The target was a TonB C-terminal domain-containing protein from Hymenobacter sp. CRA2, and the sequence used may be one domain of it. The binder was a 124-residue nanobody.

Target sequence: MGLLPFLAGAQTKPTPAKKAPAAVQLRPADTPVPTGNGPHDSTRVYDFAEQMPLPPGGLAAFEAYLAQHLRLPAEVQSGAVTGKVFVRFVVMPSGRLADLRVTRSLSPAADAEALRVLRDMPRWSPAKQNGAVASVAYSLPINFAPAKTK

Starting nanobody: QVQLQESGGGLVQAGGSLKLSCTASGLANFLTITGWFRQIARKKREFVASISDAGGSTNYLDSVKGRFIISRDDAKNTLYLQMNSLKPEDTAVYYCAAMMGMGDPLRESQVQYWGQGTQVTVSS

Predicted starting complex, target first:
């Protein structure tokens, strides 16, 4: 039960520790095999790719985008609510984002704004797997704090 | 650009405890998966623990489960590793590691940012 990472009203059941054999298991088997060597990419959504996607212009540009376009809810501006909203989505081969959902909530207004600001982004650089563009699942925190004094 | 800085290493007797810290700076607000690796002398660097964005999905090397606890303070951009019941075989340089996106557990080849390492020495 108290395994690790979390105890909430919802049950999580991590694998309990066992009397270990000598073998150390550091990582599950690689997922997913993009087609062995087929020329066509799949509509499959990967959890990891050889080349991961990037927001347009890279992370520094993304930080600037958020500074310019993120609309702080009133409860954030006042300091009553601060923190991060975690959003999961898919970066499509086109560079557009799909299937956006909040995976760690802050407040209804902050959650809605995190989704909006991401939906309005220009196209990302998509993931590549075996030299071909691919869909990749991605997660991003969006930080909500009162506006800086400069 | 993200910089990671470890602290909290040192010398400790077997059975003792240490708490490692790793503070992230720069564009650190975007990190989603963070963890610890260690380099035991004359061995390849090995995964120790990771924690991901969903507020608590954690993974541990089997030999440290129940003794080490990873945690993260998102407001401070700081990752922690509480190491209890330390054994001489835990002696290593410990590295903070981080990436964005998804990847659970954290594989060494996927790490985007590394700290410089902090030495932990456990004496008999």

The site combined a helical patch, including Leu59, Phe62, Glu63 and Leu66, with strands carrying Phe86, Tyr138, Pro141 and the basic residues Lys84, Arg88 and Arg104. In the starting design, the binder's CDR1 lay across the helix and neighbouring strands, while CDR2, CDR3 and framework residues also touched the strands. Numbering is sequential along each chain and follows no antibody scheme. All structures and binding effects here were computed, and only experiments could confirm them.

Changing methionine 102 to isoleucine in CDR3 made predicted binding stronger. Both side chains rested against the target's Arg88, Ala137, Tyr138 and Ser139, although the binder moved a little. A shorter, less flexible hydrophobic group may have suited the same surface better. This variant became the running best.

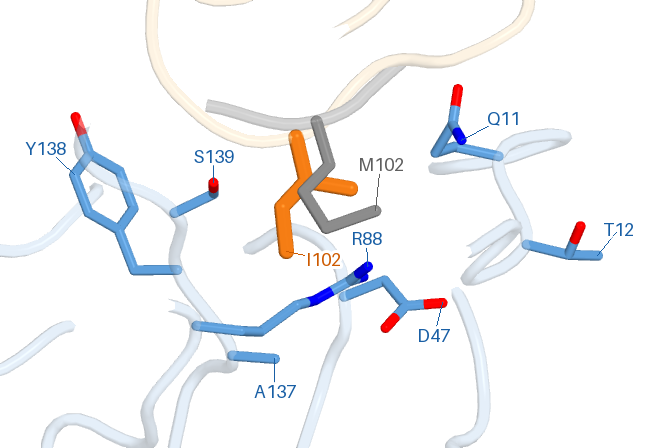
Methionine 102 to isoleucine near target Arg88 and Tyr138, with the old binder laid onto the new pose, the old side chain gray, the new one orange and target residues blue. The close-ups each come from a single predicted structure, whose polar contacts are dashed; the discussion ignores those that don't recur across predictions.

When aspartate 53 to serine in CDR2 was combined with glycine 103 to valine in CDR3, the binder was predicted to bind far worse. Ser53 stayed against the target's Phe86 but traded a hydrogen bond to Ser139 for a backbone one with Arg104, while Val103 only grazed target Asp47. The binder's Asn29 and Asn77 also let go of target Lys84. Neither change could be blamed individually.

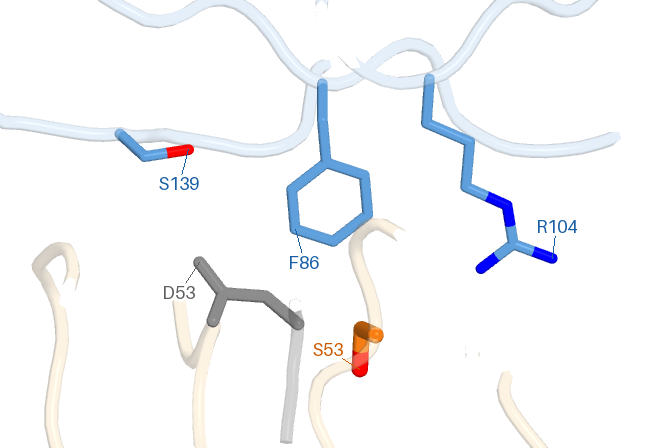
Aspartate 53 to serine, with target Phe86, Arg104 and Ser139.

With aspartate 104 changed to serine in CDR3, the modelled target was engaged less well than by the running best. The aspartate had no lasting contact, and the serine merely brushed target Asp30. The binder adopted a different orientation, but these contacts did not explain the loss.

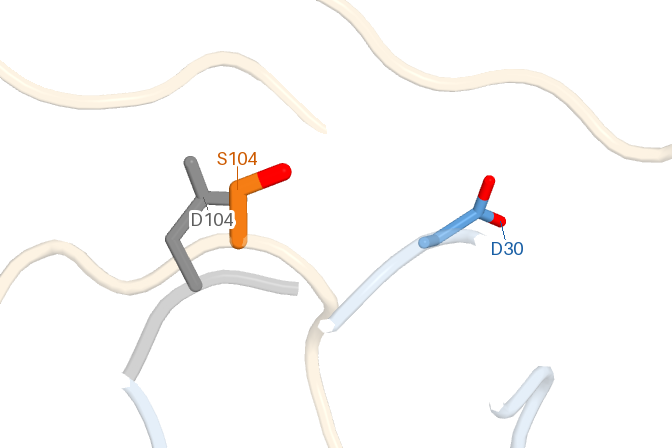
Aspartate 104 to serine near target Asp30, with the old binder laid onto the new pose.

Upon changing alanine 54 to glutamate in CDR2 and isoleucine 102 to proline, the complex was predicted to form more readily. Ala54 had made no regular contact, whereas Glu54 lay against the target's Phe86, formed a salt bridge with Arg88 and hydrogen-bonded to Thr103 and Ser139. Pro102 kept target Tyr138 and added Met52, giving up Arg88, Ala137 and Ser139. The binder's Thr32 also reached Phe86, and its Asp53 paired with Lys84. A new carboxylate plausibly suited these basic strands, though its effect was not separated from the proline's. Both changes were carried forward.

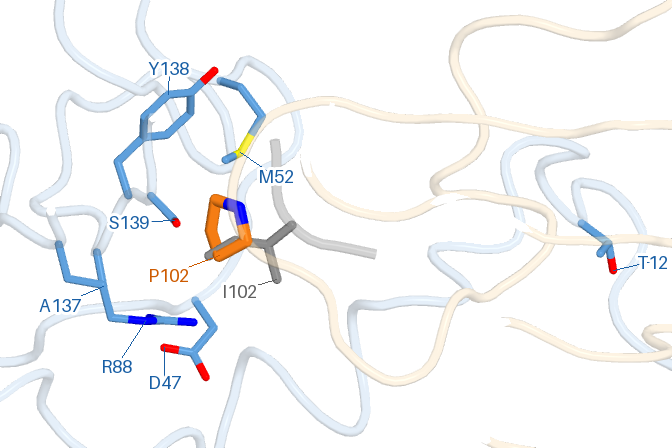
Isoleucine 102 to proline, with target residues including Met52, Arg88 and Tyr138.

Leucine 31 to tyrosine in CDR1, together with aspartate 53 to arginine, made predicted binding far weaker, and the variant could not be placed reliably on the target. Leu31 had lightly touched target Phe86 and Pro141, while Asp53 had formed salt bridges with Lys84 and Arg104. Charge repulsion from the arginine was a likely cause, but the bulkier tyrosine may have contributed.

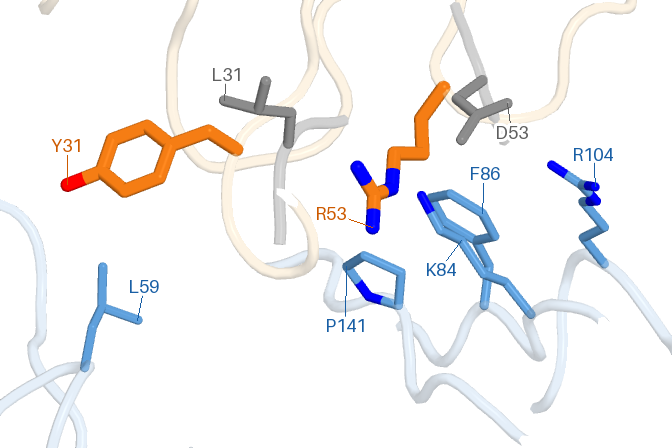
Aspartate 53 to arginine and leucine 31 to tyrosine near target Lys84, Phe86 and Arg104, with the variant laid onto the earlier design's pose.

Once serine 52 was changed to asparagine in CDR2, the binder was expected to bind better. Neither residue made lasting contact with the target, so any benefit was presumably indirect, perhaps through the shape of the loop bearing Asp53 and Glu54. This variant became the running best. In its adjusted position, Asp53 touched target Phe86 and kept a backbone hydrogen bond with Arg104, without the earlier salt bridges.

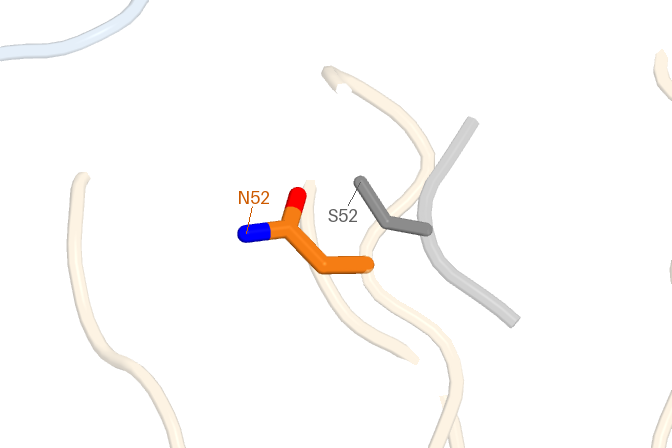
Serine 52 to asparagine, with no target residue close enough to be drawn.

With aspartate 104 to serine made on this new background, the target was predicted to be engaged less well than by the running best. Neither side chain held a contact, and the binder's Leu27 newly touched target Ala60. Repeating the earlier loss hinted that the aspartate helped to organize CDR3.

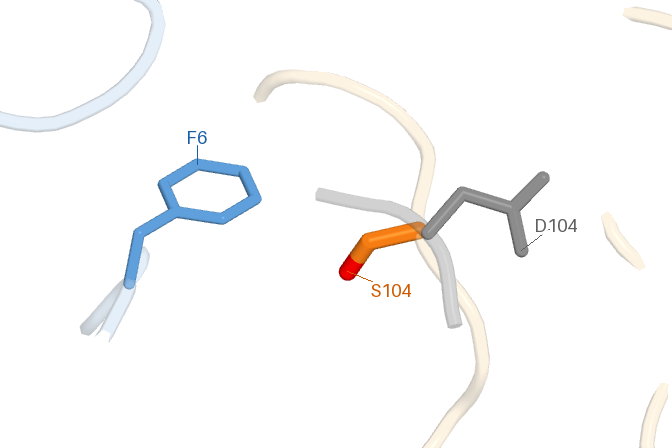
Aspartate 104 to serine, with target Phe6.

Upon changing both aspartate 53 and glutamate 54 to alanine, the modelled complex formed far less readily, and no dependable binding position emerged. The pair had covered target Phe86, and Glu54 had supplied the salt bridge to Arg88 and hydrogen bonds to Thr103 and Ser139. Methyl groups could not provide those polar interactions, suggesting that at least one of the acids was important.

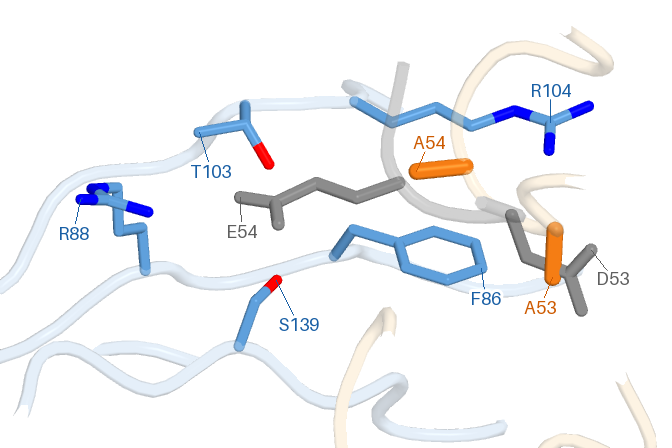
Glutamate 54 to alanine and aspartate 53 to alanine, with target Phe86, Arg88, Thr103, Arg104 and Ser139.

Glycine 103 to valine, on its own, made predicted binding far weaker. Neither residue was in sustained contact with the target, yet CDR1 was rearranged: the binder's Leu27 left target Leu59 and Glu63, and its Asn29 left Lys84. New contacts, including binder Ala28 against target Glu63, evidently did not compensate. Glycine allows backbone shapes that valine disfavors, so an altered CDR3 may have changed how the whole binder sat.

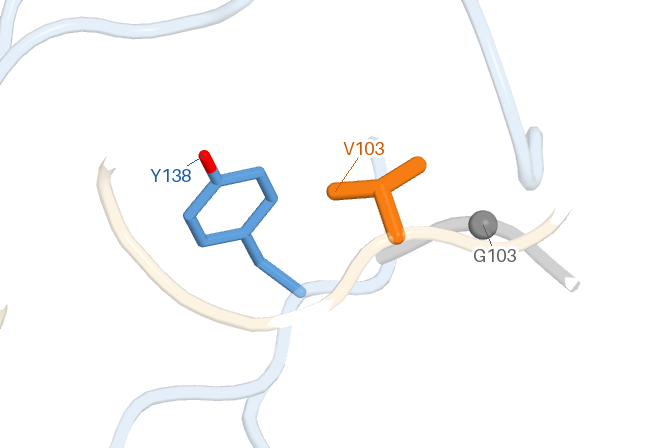
Glycine 103 to valine, with target Tyr138.

When glutamine 110 was changed to leucine in CDR3, the binder was predicted to bind far worse. The glutamine had no regular partner in the running best, and the leucine settled against target Phe48. However, the binder's Leu27 again lost target Leu59 and Glu63, and its Asn29 lost Lys84. The added hydrophobic contact appeared to come at the expense of the existing CDR1 fit.

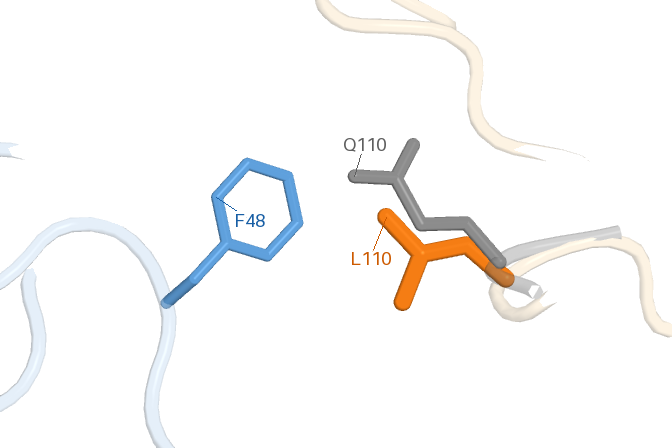
Glutamine 110 to leucine near target Phe48, with the old binder laid onto the new pose.

With asparagine 29 changed to valine in CDR1, the modelled target was engaged less well than by the running best. The asparagine had rested against target Lys84 and Asn143. Valine kept Asn143 but met Lys84 through a backbone hydrogen bond. An amide probably suited these polar neighbours better than a branched hydrocarbon did.

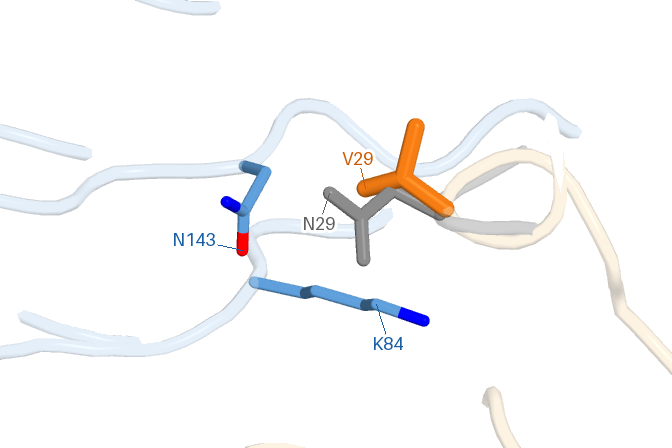
Asparagine 29 to valine, with target Lys84 and Asn143.

Upon combining glycine 103 to valine with aspartate 104 to serine, the complex was predicted to form less readily. Where the original residues had held no contacts, Val103 now lay against target Asp47, Arg88, Ala137 and Tyr138, and Ser104 grazed Asp47, with the binder in another orientation. The loss was milder than with the valine alone, perhaps because the valine now found a surface to rest on.

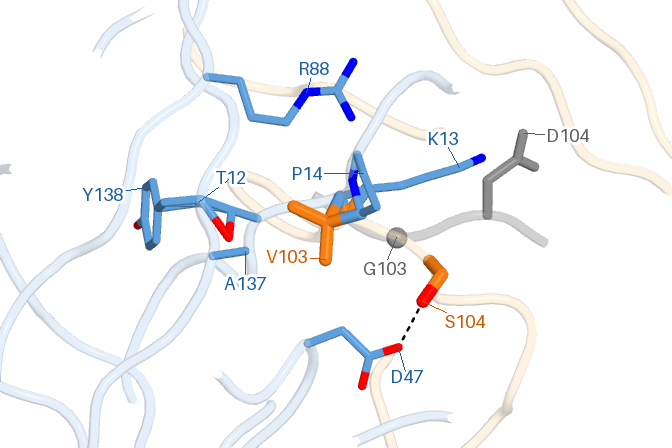
Glycine 103 to valine and aspartate 104 to serine near target Asp47, Arg88, Ala137 and Tyr138, with the old binder laid onto the new pose.

Threonine 32 to alanine in CDR1 made predicted binding far weaker. The threonine had sat against target Phe86 and Pro141, whereas the alanine only skimmed Ser139 and Pro141. The binder's Pro102 also lost target Met52. Threonine's extra bulk seemed necessary to fill the space beside the two rings.

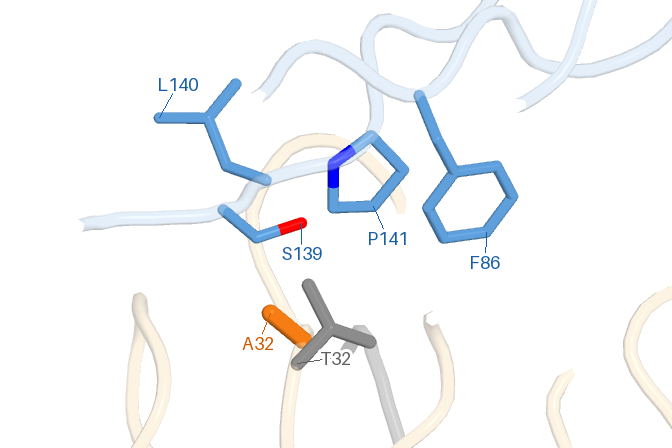
Threonine 32 to alanine, with target Phe86, Ser139, Leu140 and Pro141.

When alanine 28 to serine in CDR1 was paired with aspartate 53 to serine, the binder was expected to bind far worse. Ala28 had just reached target Lys84, and Ser28 instead hydrogen-bonded to Glu63. Ser53 kept the backbone bond with target Arg104 but left Phe86, and the binder's framework Asp74 lost its salt bridge to Arg104. A gain at the helix seemed not to offset losses along the strands, though neither change was tested alone.

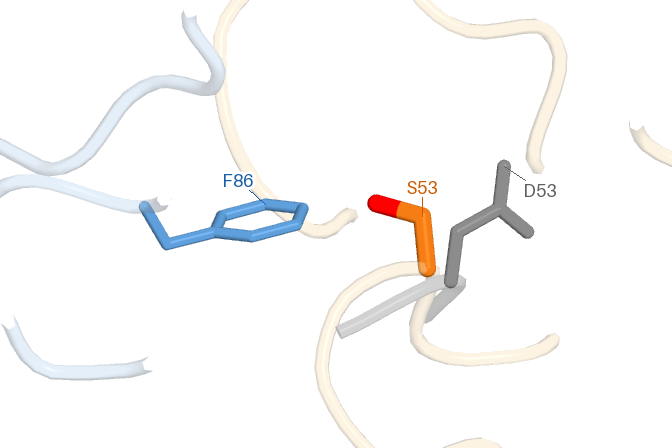
Aspartate 53 to serine near target Phe86, with the old binder laid onto the new pose.

With leucine 27 changed to valine in CDR1, the target was predicted to be engaged far less well than by the running best, and no reliable arrangement of the complex was found. Leu27 had lain against Leu59 and Glu63 on the target's helix. Valine is also hydrophobic, but it is shorter and branches nearer the backbone, so it probably could not reach the same patch.

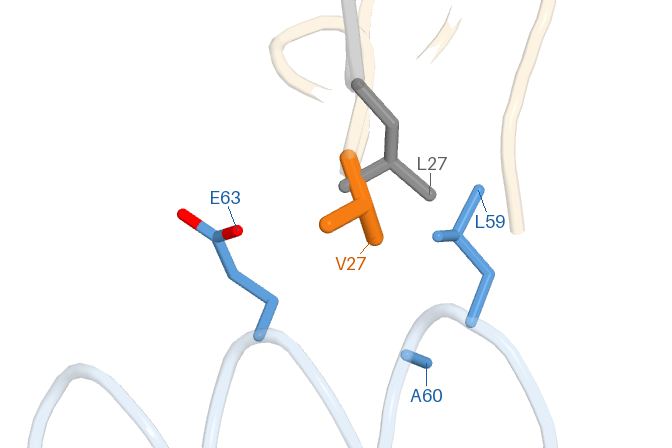
Leucine 27 to valine, with target Leu59, Ala60 and Glu63.

Upon changing glutamate 54 to aspartate, the modelled complex formed far less readily. Asp54 still touched target Thr103 but lost Phe86, the salt bridge with Arg88 and the hydrogen bonds to Thr103 and Ser139. Because the charge was unchanged, the result pointed to reach: glutamate's extra methylene apparently delivered the carboxylate to its partners.

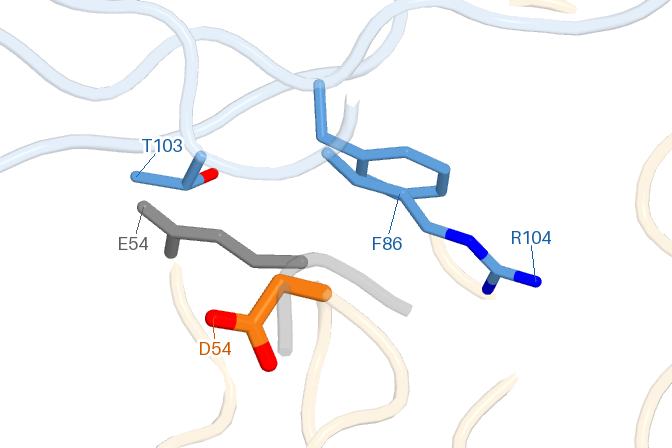
Glutamate 54 to aspartate near target Phe86, Thr103 and Arg104, with the old binder laid onto the new pose.

Aspartate 53 to serine with glycine 103 to valine, now tried on the later running best, made predicted binding far weaker. Ser53 made only glancing contact with target Phe86 and Arg104, and Val103 found no partner. The binder's Leu27 and Asn29 lost the same contacts as with the valine alone, so that change may have been enough to cause the drop.

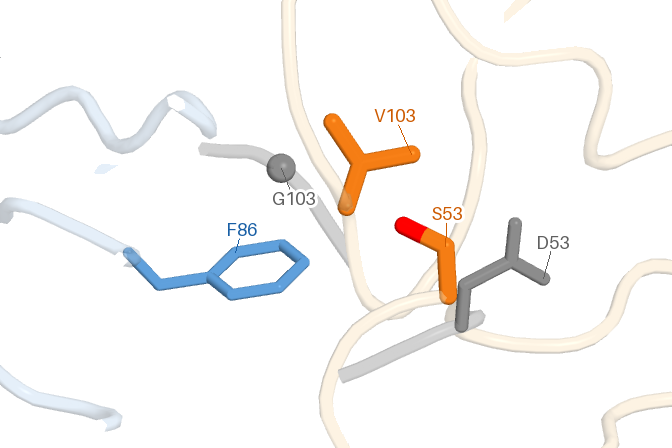
Aspartate 53 to serine and glycine 103 to valine near target Phe86, with the old binder laid onto the new pose.

When aspartates 53 and 104 were both changed to serine, the binder was predicted to bind far worse. Ser53 preserved the contact with target Phe86 and the backbone bond with Arg104, and binder position 104 still had no partner. The contacts did not explain the loss, but it exceeded that from aspartate 104 to serine alone, suggesting that negative charge at position 53 helped near the basic strands.

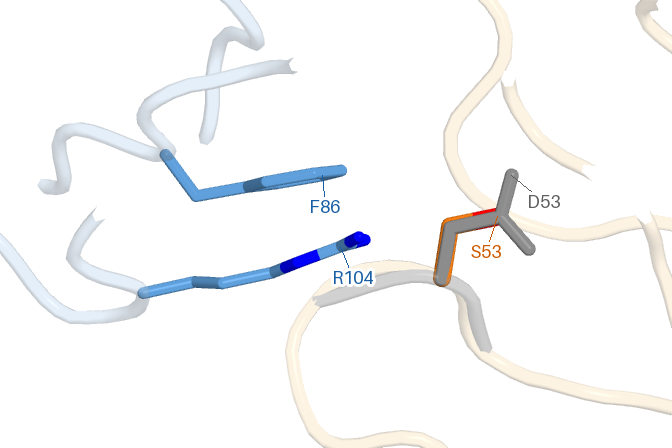
Aspartate 53 to serine, with target Phe86 and Arg104.

The best design overall carried serine 52 to asparagine, alanine 54 to glutamate and methionine 102 to proline, the last by way of isoleucine. It was predicted to bind far better than the starting nanobody, with a confidently modelled interface.

Final nanobody: QVQLQESGGGLVQAGGSLKLSCTASGLANFLTITGWFRQIARKKREFVASINDEGGSTNYLDSVKGRFIISRDDAKNTLYLQMNSLKPEDTAVYYCAAMMGPGDPLRESQVQYWGQGTQVTVSS

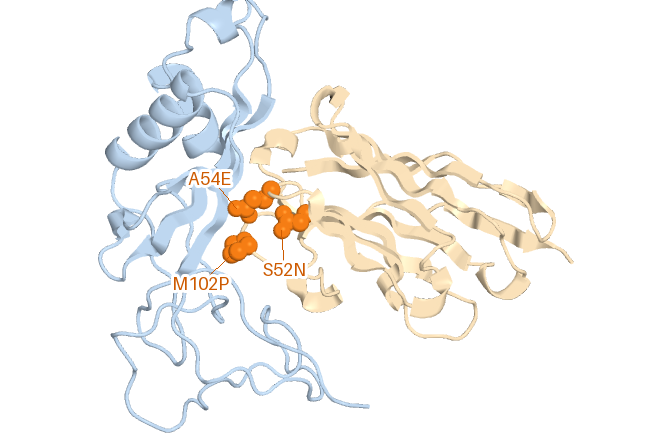
The whole final complex, with the target pale blue, the binder pale orange and side chains that differ from the start shown as orange spheres.

Against this target, the predictions favored a binder that met the helix with hydrophobic side chains and the basic strands with acidic ones. On the helix, that meant the full reach of binder Leu27, alongside Phe30 and Met100, which touched target Leu59 but were never varied. On the strands, they favored polar Asn29 beside target Lys84 and Asn143, Thr32 against Phe86 and Pro141, and above all a glutamate at binder position 54, long enough to reach Arg88, Thr103 and Ser139. Binder Asp53 and the unvaried Asp74 supplied further negative charge near target Arg104, and a compact hydrophobic residue at position 102 suited Tyr138. Binder Asn52, Gly103, Asp104 and Gln110 were preferred even without steady contacts. The predictions disfavored shortening the side chains at positions 27, 32 and 54, removing or reversing the charge in CDR2, and adding hydrophobic groups in CDR3 that unsettled CDR1's hold on the helix.